Scientist: The target is a DUF1902 domain-containing protein from Streptomyces: MATTTYWTWIVECDEPGTGRRIASEGEVLAPLDATEQEIRQRLFPDLTAELQRRYGAGFQVEDLAPSCRFDRK

The starting nanobody, numbered sequentially along its chain, is: EVQLQASGGGFVQPGGSLRLSCAASGATFSTGVVGWFRQAPGKEREFVSAIDWDDGDEHYYADSVKGRFTISRDNSKNTVYLQMNSLRAEDTATYYCAWSTGYIFRNGADYWGQGTQVTVSS

The two are predicted to dock like this:
């Protein structure tokens, strides 16, 4: 029995103010009992930092939550 | 101090094989997940493969490497291996191993190794 879960995730949205298309996707392995909300809380700070490096320091974390989808595999 | 040592990289022709190793010192891989990530110049680091140390030796692979790469472990040597077969030019990258007792993803793990270079070229 696995003690880890494997998830893919995708973020697709338009950057506020500019309308620039933001797209990113990846994978995460998480503890067996992790909820999607706990995974989001763990992932988003680092994902936001990555997107800020790519799209500029003005990119804001709060814009990701409604546009991020997780798929447990 | 926990340290991860990745090794086994090199130069190989397309279709060739290499075996990467990731050994831990300062702690034992007794719990959690060990994974391999890679980064080519100008690209983001990406997931390659991972093994759940705790139960069933659960193995995970990115779609781009399934059927060609095999992750395994040797508990007595505190080491994880990545056997890479049928190598292609697009597999050229620095390969990093990482270990975490909880979450692991391309930008986050409890411990990261320094990386080992794999170059696939004619």
């Amino acid at each position: 029995m696995a003690t880890t879960t494997y998830w893919t995730w995708i973020v697709e949205c338009d950057e506020p103010g500019t309308g620039r298309r933001i797209a990113s996707e990846g994978e995460v392995l998480a503890p067996l009992d992790a909820t999607e909300q706990e995974i989001r809380q763990r992932l988003f700070p680092d994902l936001t930092a990555e997107l800020q490096r790519r799209y500029g320091a003005g990119f804001q974390v709060e814009d990701l939550a409604p546009s991020c989808r997780f798929d447990r595999k | 101090e926990v340290q991860l040592q990745a090794s086994g990289g090199g130069f190989v022709q397309p279709g060739g094989s290499l075996r990467l190793s990731c050994a831990a010192s300062g702690a034992t891989f007794s719990t959690g997940v060990v994974g391999w990530f890679r980064q080519a110049p100008g690209k983001e680091r990406e997931f390659v493969s991972a093994i759940d140390w705790d139960d069933g030796d659960e193995h995970y692979y990115a779609d781009s490497v399934k059927g060609r790469f095999t992750i395994s472990r040797d508990n007595s040597k505190n080491t994880v291996y990545l056997q890479m077969n049928s190598l292609r030019a697009e597999d050229t990258a620095t390969y990093y191993c990482a270990w975490s007792t909880g979450y692991i993803f391309r930008n986050g793990a409890d411990y990261w190794g320094q990386g080992t270079q794999v170059t696939v070229s004619s």

Colleague: Nothing here is measured; every structure and every effect on binding is a computed prediction.

Scientist: Should we consider a design with D55F in the binder's CDR2 and N107D in its CDR3 a downgrade from the start?

Colleague: Yes, a large predicted downgrade, with no reliable pose. In the parent, D55 lies against target M1 and hydrogen-bonds to the A2 backbone, while N107 hydrogen-bonds to target E50. Phenylalanine cannot make that side-chain bond, and aspartate would put acid beside acid. Either could be responsible.

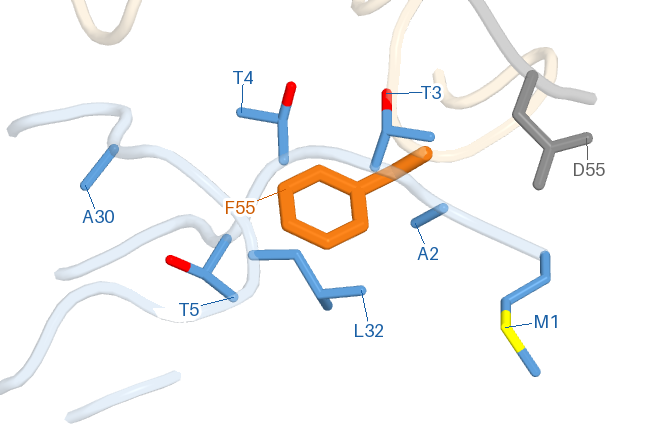
D55F overlaid on the parent's pose near target M1 to T5, with the old side chain gray, the new one orange and target residues blue. In every panel, a dashed line is a polar contact in that particular model; some don't hold up in repeat predictions, and the text doesn't count them.

Scientist: Is binding better after G108D in CDR3, or not?

Colleague: Predicted to be better, yes. Glycine only grazes target D46, whereas aspartate forms a salt bridge with R42 on the same helix. Binder Y103 also gains a hydrogen bond to target E38, though N107 loses its bond to E50. The new charge pair probably drives the gain, and this design becomes the parent.

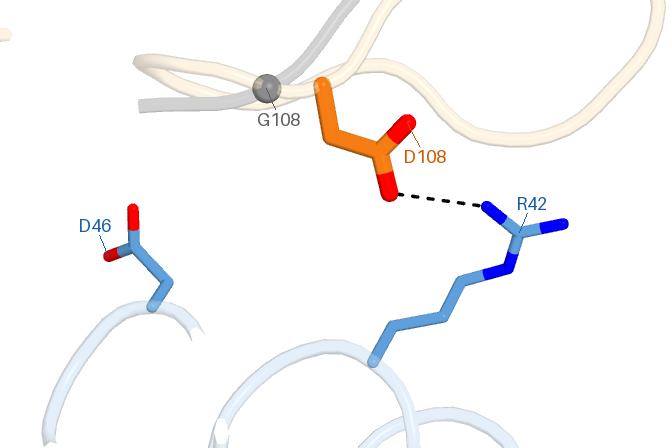
G108D with target R42 and D46.

Scientist: What happens to binding with Y103N and I104A, both in CDR3?

Colleague: It likely drops sharply, as no credible complex emerges. Binder Y103 rests on target A30, P31, A34 and R42, and I104 covers target L29 while pairing with its backbone. Shrinking both plausibly removes too much buried surface.

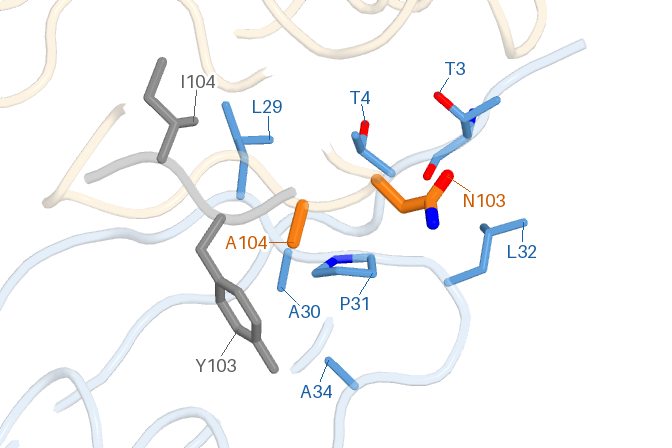
Y103N and I104A overlaid on the parent's pose near target L29, A30, P31 and A34.

Scientist: If we make D54S in CDR2 and F105L in CDR3, do we lose affinity?

Colleague: No, we are predicted to gain it. Serine trades a hydrogen bond to target T3 for one to the M1 backbone. Leucine keeps phenylalanine's contacts with target V28, R42 and L43 but leaves D46, perhaps a better fit between strand and helix. The credit cannot be divided, and both substitutions enter the parent.

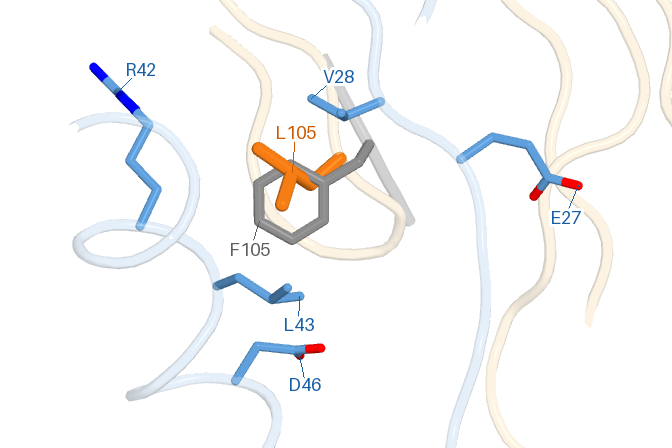
F105L with target V28, R42, L43 and D46.

Scientist: Would D55N count as a downgrade from that parent?

Colleague: No, essentially a lateral move in the prediction. Asparagine turns a glancing contact with target M1 into a hydrogen bond to its backbone, but binder D52 loses contacts with target A2 and the T4 backbone. These may cancel, and the parent stays.

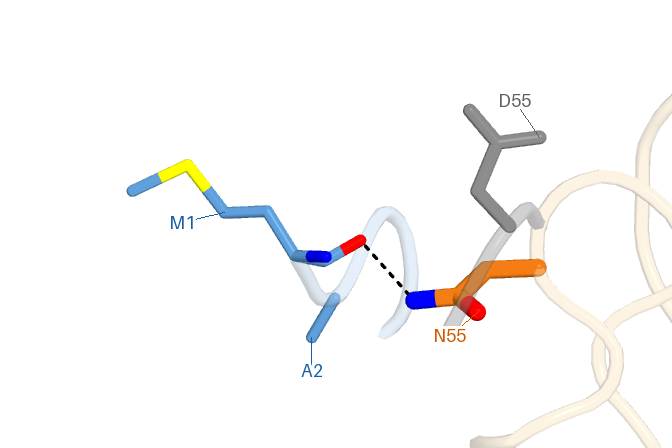
D55N with target M1 and A2.

Scientist: Does binding improve with Y103W and L105E?

Colleague: No, it's predicted to be worse. Tryptophan reaches target V28 and I39 but gives up P31, A34 and the hydrogen bond to E38. Glutamate loses leucine's packing on target R42 and L43 and sits near the acidic D46, which binder R106 and N107 no longer bond to. Repulsion is plausible, though tryptophan may contribute.

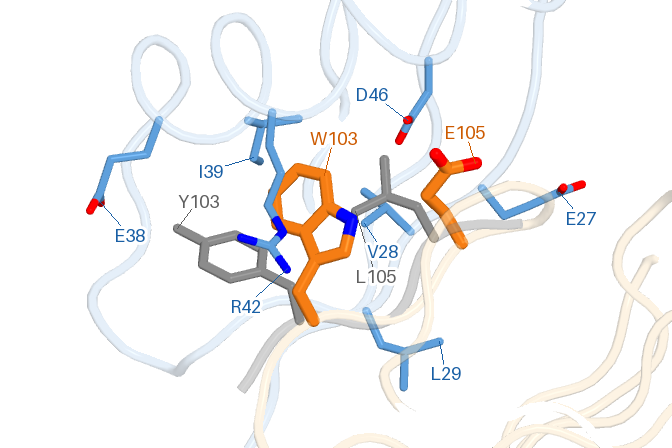
Y103W and L105E with target V28, E38, I39, R42 and D46.

Scientist: What does E58T in CDR2 do to binding?

Colleague: It likely stays put. Threonine settles against target A2, which glutamate hardly reaches, and binder S54 and Y60 gain hydrogen bonds to target T3 and the T4 backbone. These additions bring no clear benefit, so the parent is unchanged.

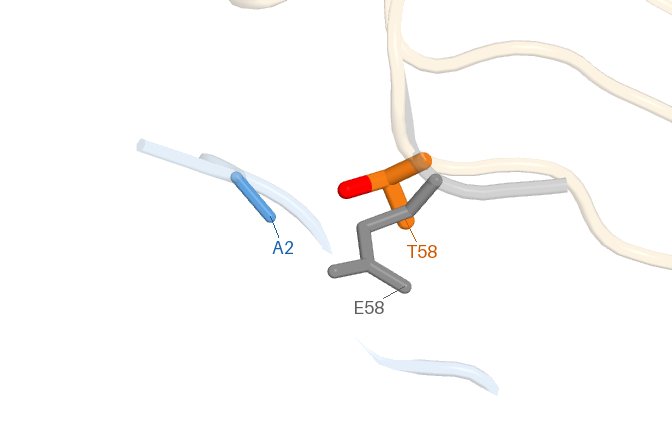
E58T with target A2.

Scientist: Do L105F and N107D together cost us affinity?

Colleague: Yes, predicted affinity falls steeply. Phenylalanine still touches target V28 and L43 but loses R42. Binder N107 hydrogen-bonds to target D46, and aspartate replaces that bond with like charges side by side. Since earlier parents accommodate F105, I suspect the aspartate more, though it is not isolated.

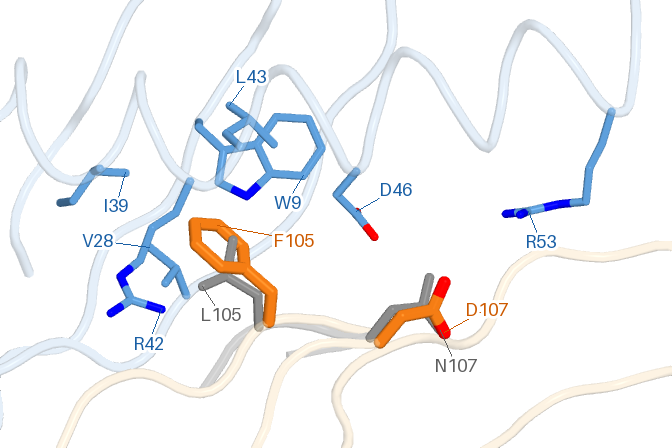
L105F and N107D with target V28, R42, L43 and D46.

Scientist: Is the design with V33L in CDR1 and I104S a downgrade?

Colleague: Yes, a severe one by prediction, without a dependable pose. Binder V33 nestles against target T4 and L29, where leucine may be too long. Serine could still pair with the target's L29 backbone, but might support the loop less well than isoleucine.

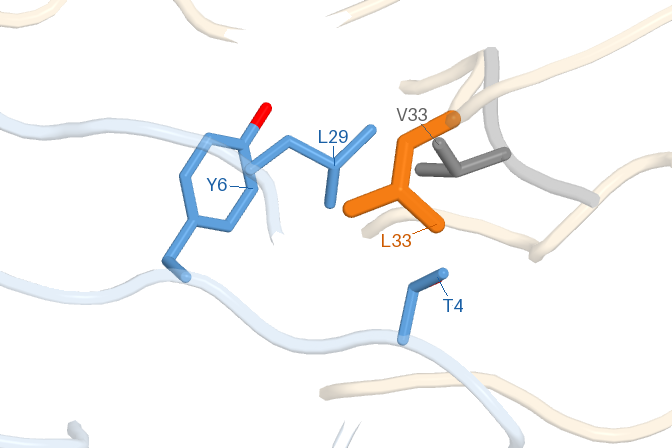
V33L with target T4, Y6 and L29.

Scientist: Is binding better after E58T with I104M?

Colleague: Better, yes, in the prediction. Threonine again meets target A2, binder S54 and Y60 gain hydrogen bonds to target T3 and T4, and methionine keeps the backbone pairing with L29. Because E58T alone is neutral, methionine seems to matter, by itself or in combination, although its contacts don't show why. Both substitutions carry forward.

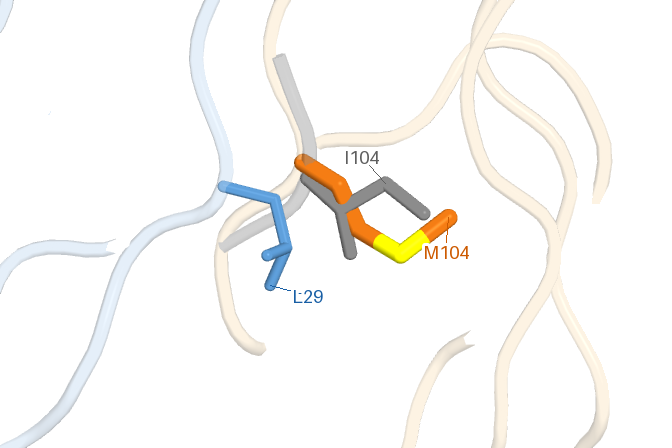
I104M with target L29.

Scientist: What happens with S54D and L105M?

Colleague: Binding likely holds steady. Aspartate hydrogen-bonds to target T3 as serine does, and methionine covers the same target V28, R42 and L43 as leucine. Similar contacts fit a similar outcome, and we keep the parent.

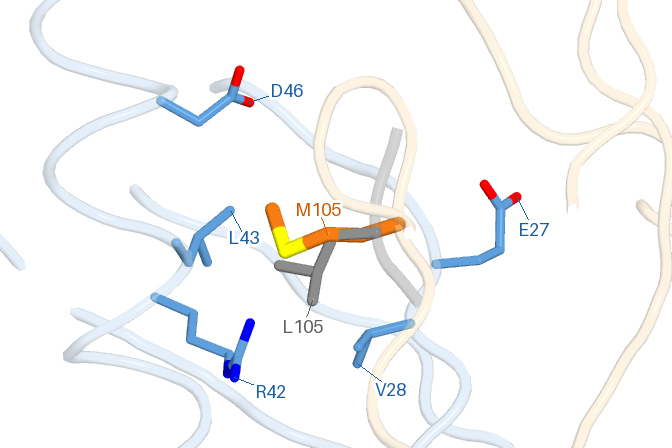
L105M with target V28, R42, L43 and D46.

Scientist: If we make S54T and Y103P, do we lose affinity?

Colleague: Yes, the expected loss is large, and no convincing pose remains. Threonine retains a hydroxyl that could serve target T3. Proline removes tyrosine's broad packing and its bond to target E38, and constrains the CDR3 backbone, making it the likelier cause.

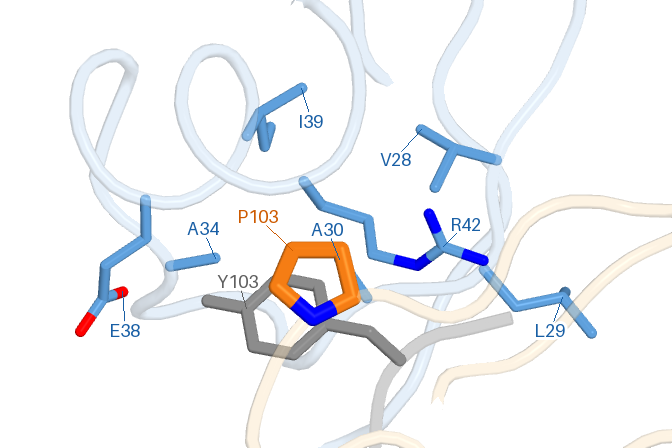
Y103P with target A30, A34, E38 and R42.

Scientist: Should Y103R alone be considered a downgrade?

Colleague: Yes, a major predicted downgrade, with no trustworthy complex. Arginine might in principle pair with target E38, but it lacks the ring that lies across A30, P31 and A34, and could be repelled by R42. This single substitution shows how much the model depends on the tyrosine.

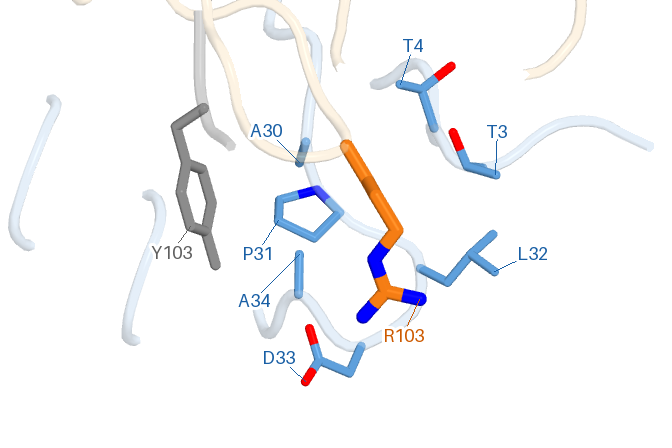
Y103R overlaid on the parent's pose near target A30, P31 and A34.

Scientist: Do V33E and L105V make binding better, or not?

Colleague: Not better; it's predicted to be far worse, with no settled pose. Glutamate would put a charge against the hydrophobic target L29, and valine may be too short to span target V28, R42 and L43. Their effects cannot be separated.

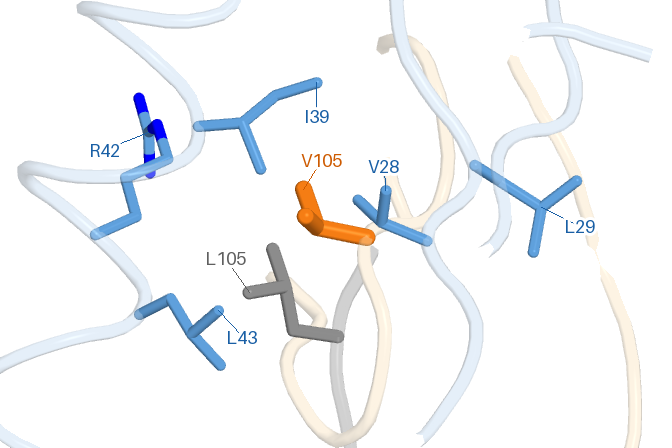
L105V overlaid on the parent's pose near target V28, R42 and L43.

Scientist: What happens to binding with just L105T?

Colleague: It likely goes down. Threonine keeps target V28 but no longer reaches R42 or L43. Binder Y103 also loses its bond to target E38, and R106 its salt bridge with D46. A longer, nonpolar side chain apparently helps seat the loop against the helix.

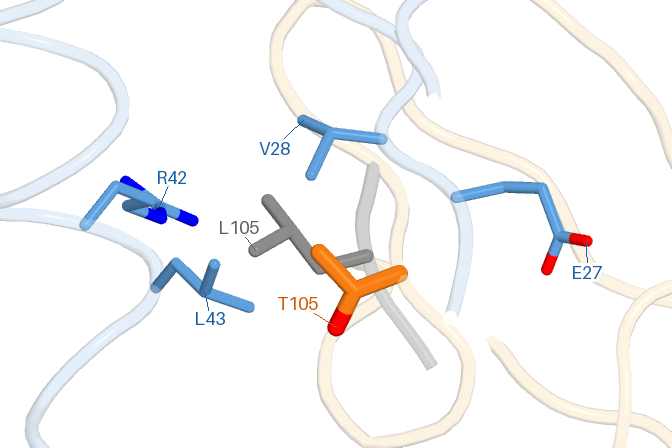
L105T with target V28, R42 and L43.

Scientist: Would we lose affinity with S54D and M104I?

Colleague: Yes, modelled affinity falls. Aspartate keeps the bond to target T3, while isoleucine retains the backbone pairing with target L29 and even adds packing there. Binder D52 loses a bond to T3, but that also happens in the neutral design containing S54D. This points toward methionine being preferable at 104, for reasons the contacts don't reveal.

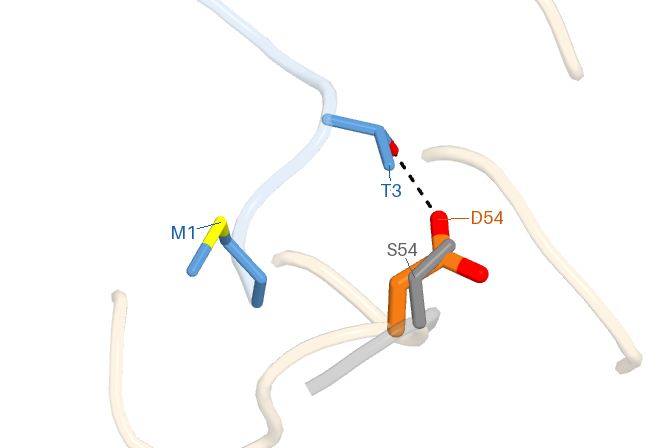
S54D with target M1 and T3.

Scientist: Is D52Y in CDR2 with Y103N a downgrade?

Colleague: Yes, a large one is predicted, and the pose is unresolved. Binder D52 hydrogen-bonds to the side chains and backbone of target T3 and T4, an arrangement a bulky ring is unlikely to preserve. Asparagine also removes the ring at 103, so either could suffice.

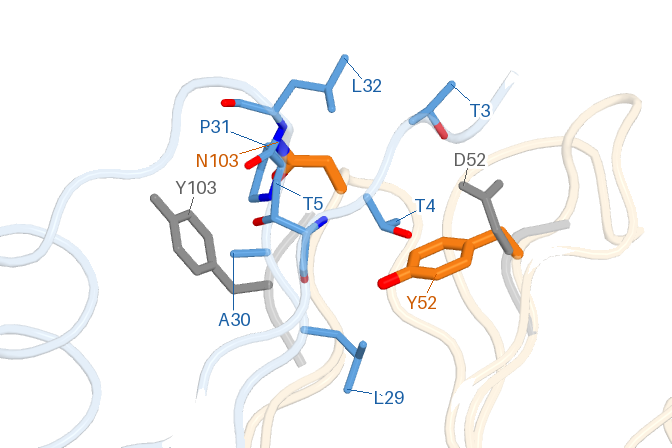
Y103N and D52Y overlaid on the parent's pose near target T3, T4, A30 and P31.

Scientist: Is binding any better with D52F and Y103R?

Colleague: No, it's expected to be much worse, again without a reliable complex. Phenylalanine cannot reproduce aspartate's bonds to target T3 and T4. However, Y103R is that damaging by itself, so we learn little about position 52.

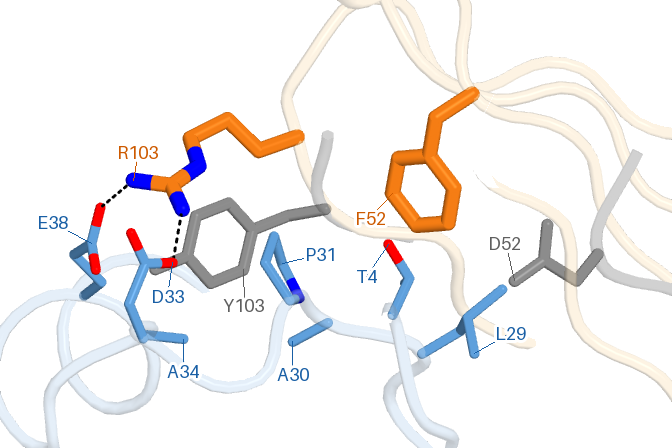
Y103R and D52F with target T4, A30, P31, A34 and E38.

Scientist: What happens to binding with D55F alone?

Colleague: It likely plummets, as the model cannot place the binder with confidence. Binder D55 touches target M1 and hydrogen-bonds to the A2 backbone. Given that asparagine is tolerated, this spot seems to need a small polar group more than a charge. D55F could also account for the first design's result on its own.

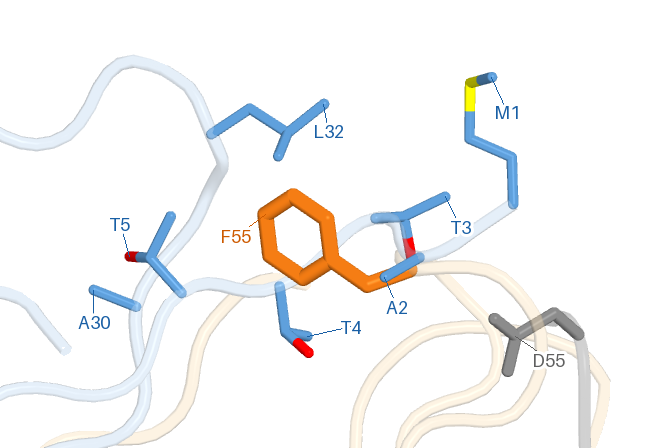
D55F overlaid on the parent's pose near target M1 to T5.

Scientist: Which design is best overall?

Colleague: The one carrying D54S, E58T, I104M, F105L and G108D. It has a confidently modelled interface and is predicted to bind far better than the start: EVQLQASGGGFVQPGGSLRLSCAASGATFSTGVVGWFRQAPGKEREFVSAIDWSDGDTHYYADSVKGRFTISRDNSKNTVYLQMNSLRAEDTATYYCAWSTGYMLRNDADYWGQGTQVTVSS

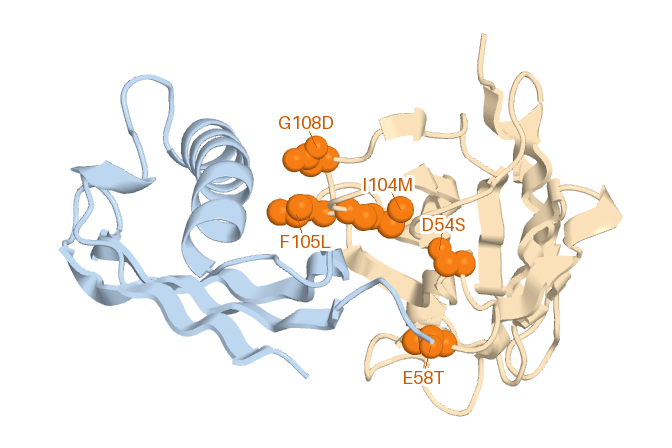
The final complex, with the target pale blue, the binder pale orange and side chains that differ from the start as orange spheres.

Scientist: What does this target want from a binder?

Colleague: At the target's N-terminal loop, the predictions favor compact polar side chains in CDR2: aspartate at 52, serine or aspartate at 54, and aspartate or asparagine at 55. Target L29 is covered by binder V33 and the framework's F47, A50 and Y60, and pairs with the backbone at 104, where methionine appears preferable.

In the rest of CDR3, they favor tyrosine at 103 and leucine or methionine at 105, bridging toward the target's helix. Along that helix, charges should be complementary: binder D108 meets target R42, R106 meets D46 and E50, and neutral N107 bonds to D46.

They disfavor phenylalanine at 55, replacing Y103, short or polar residues at 105, and acids facing target D46. Changes at binder 33 and 52 also look risky, although they appear only alongside other substitutions.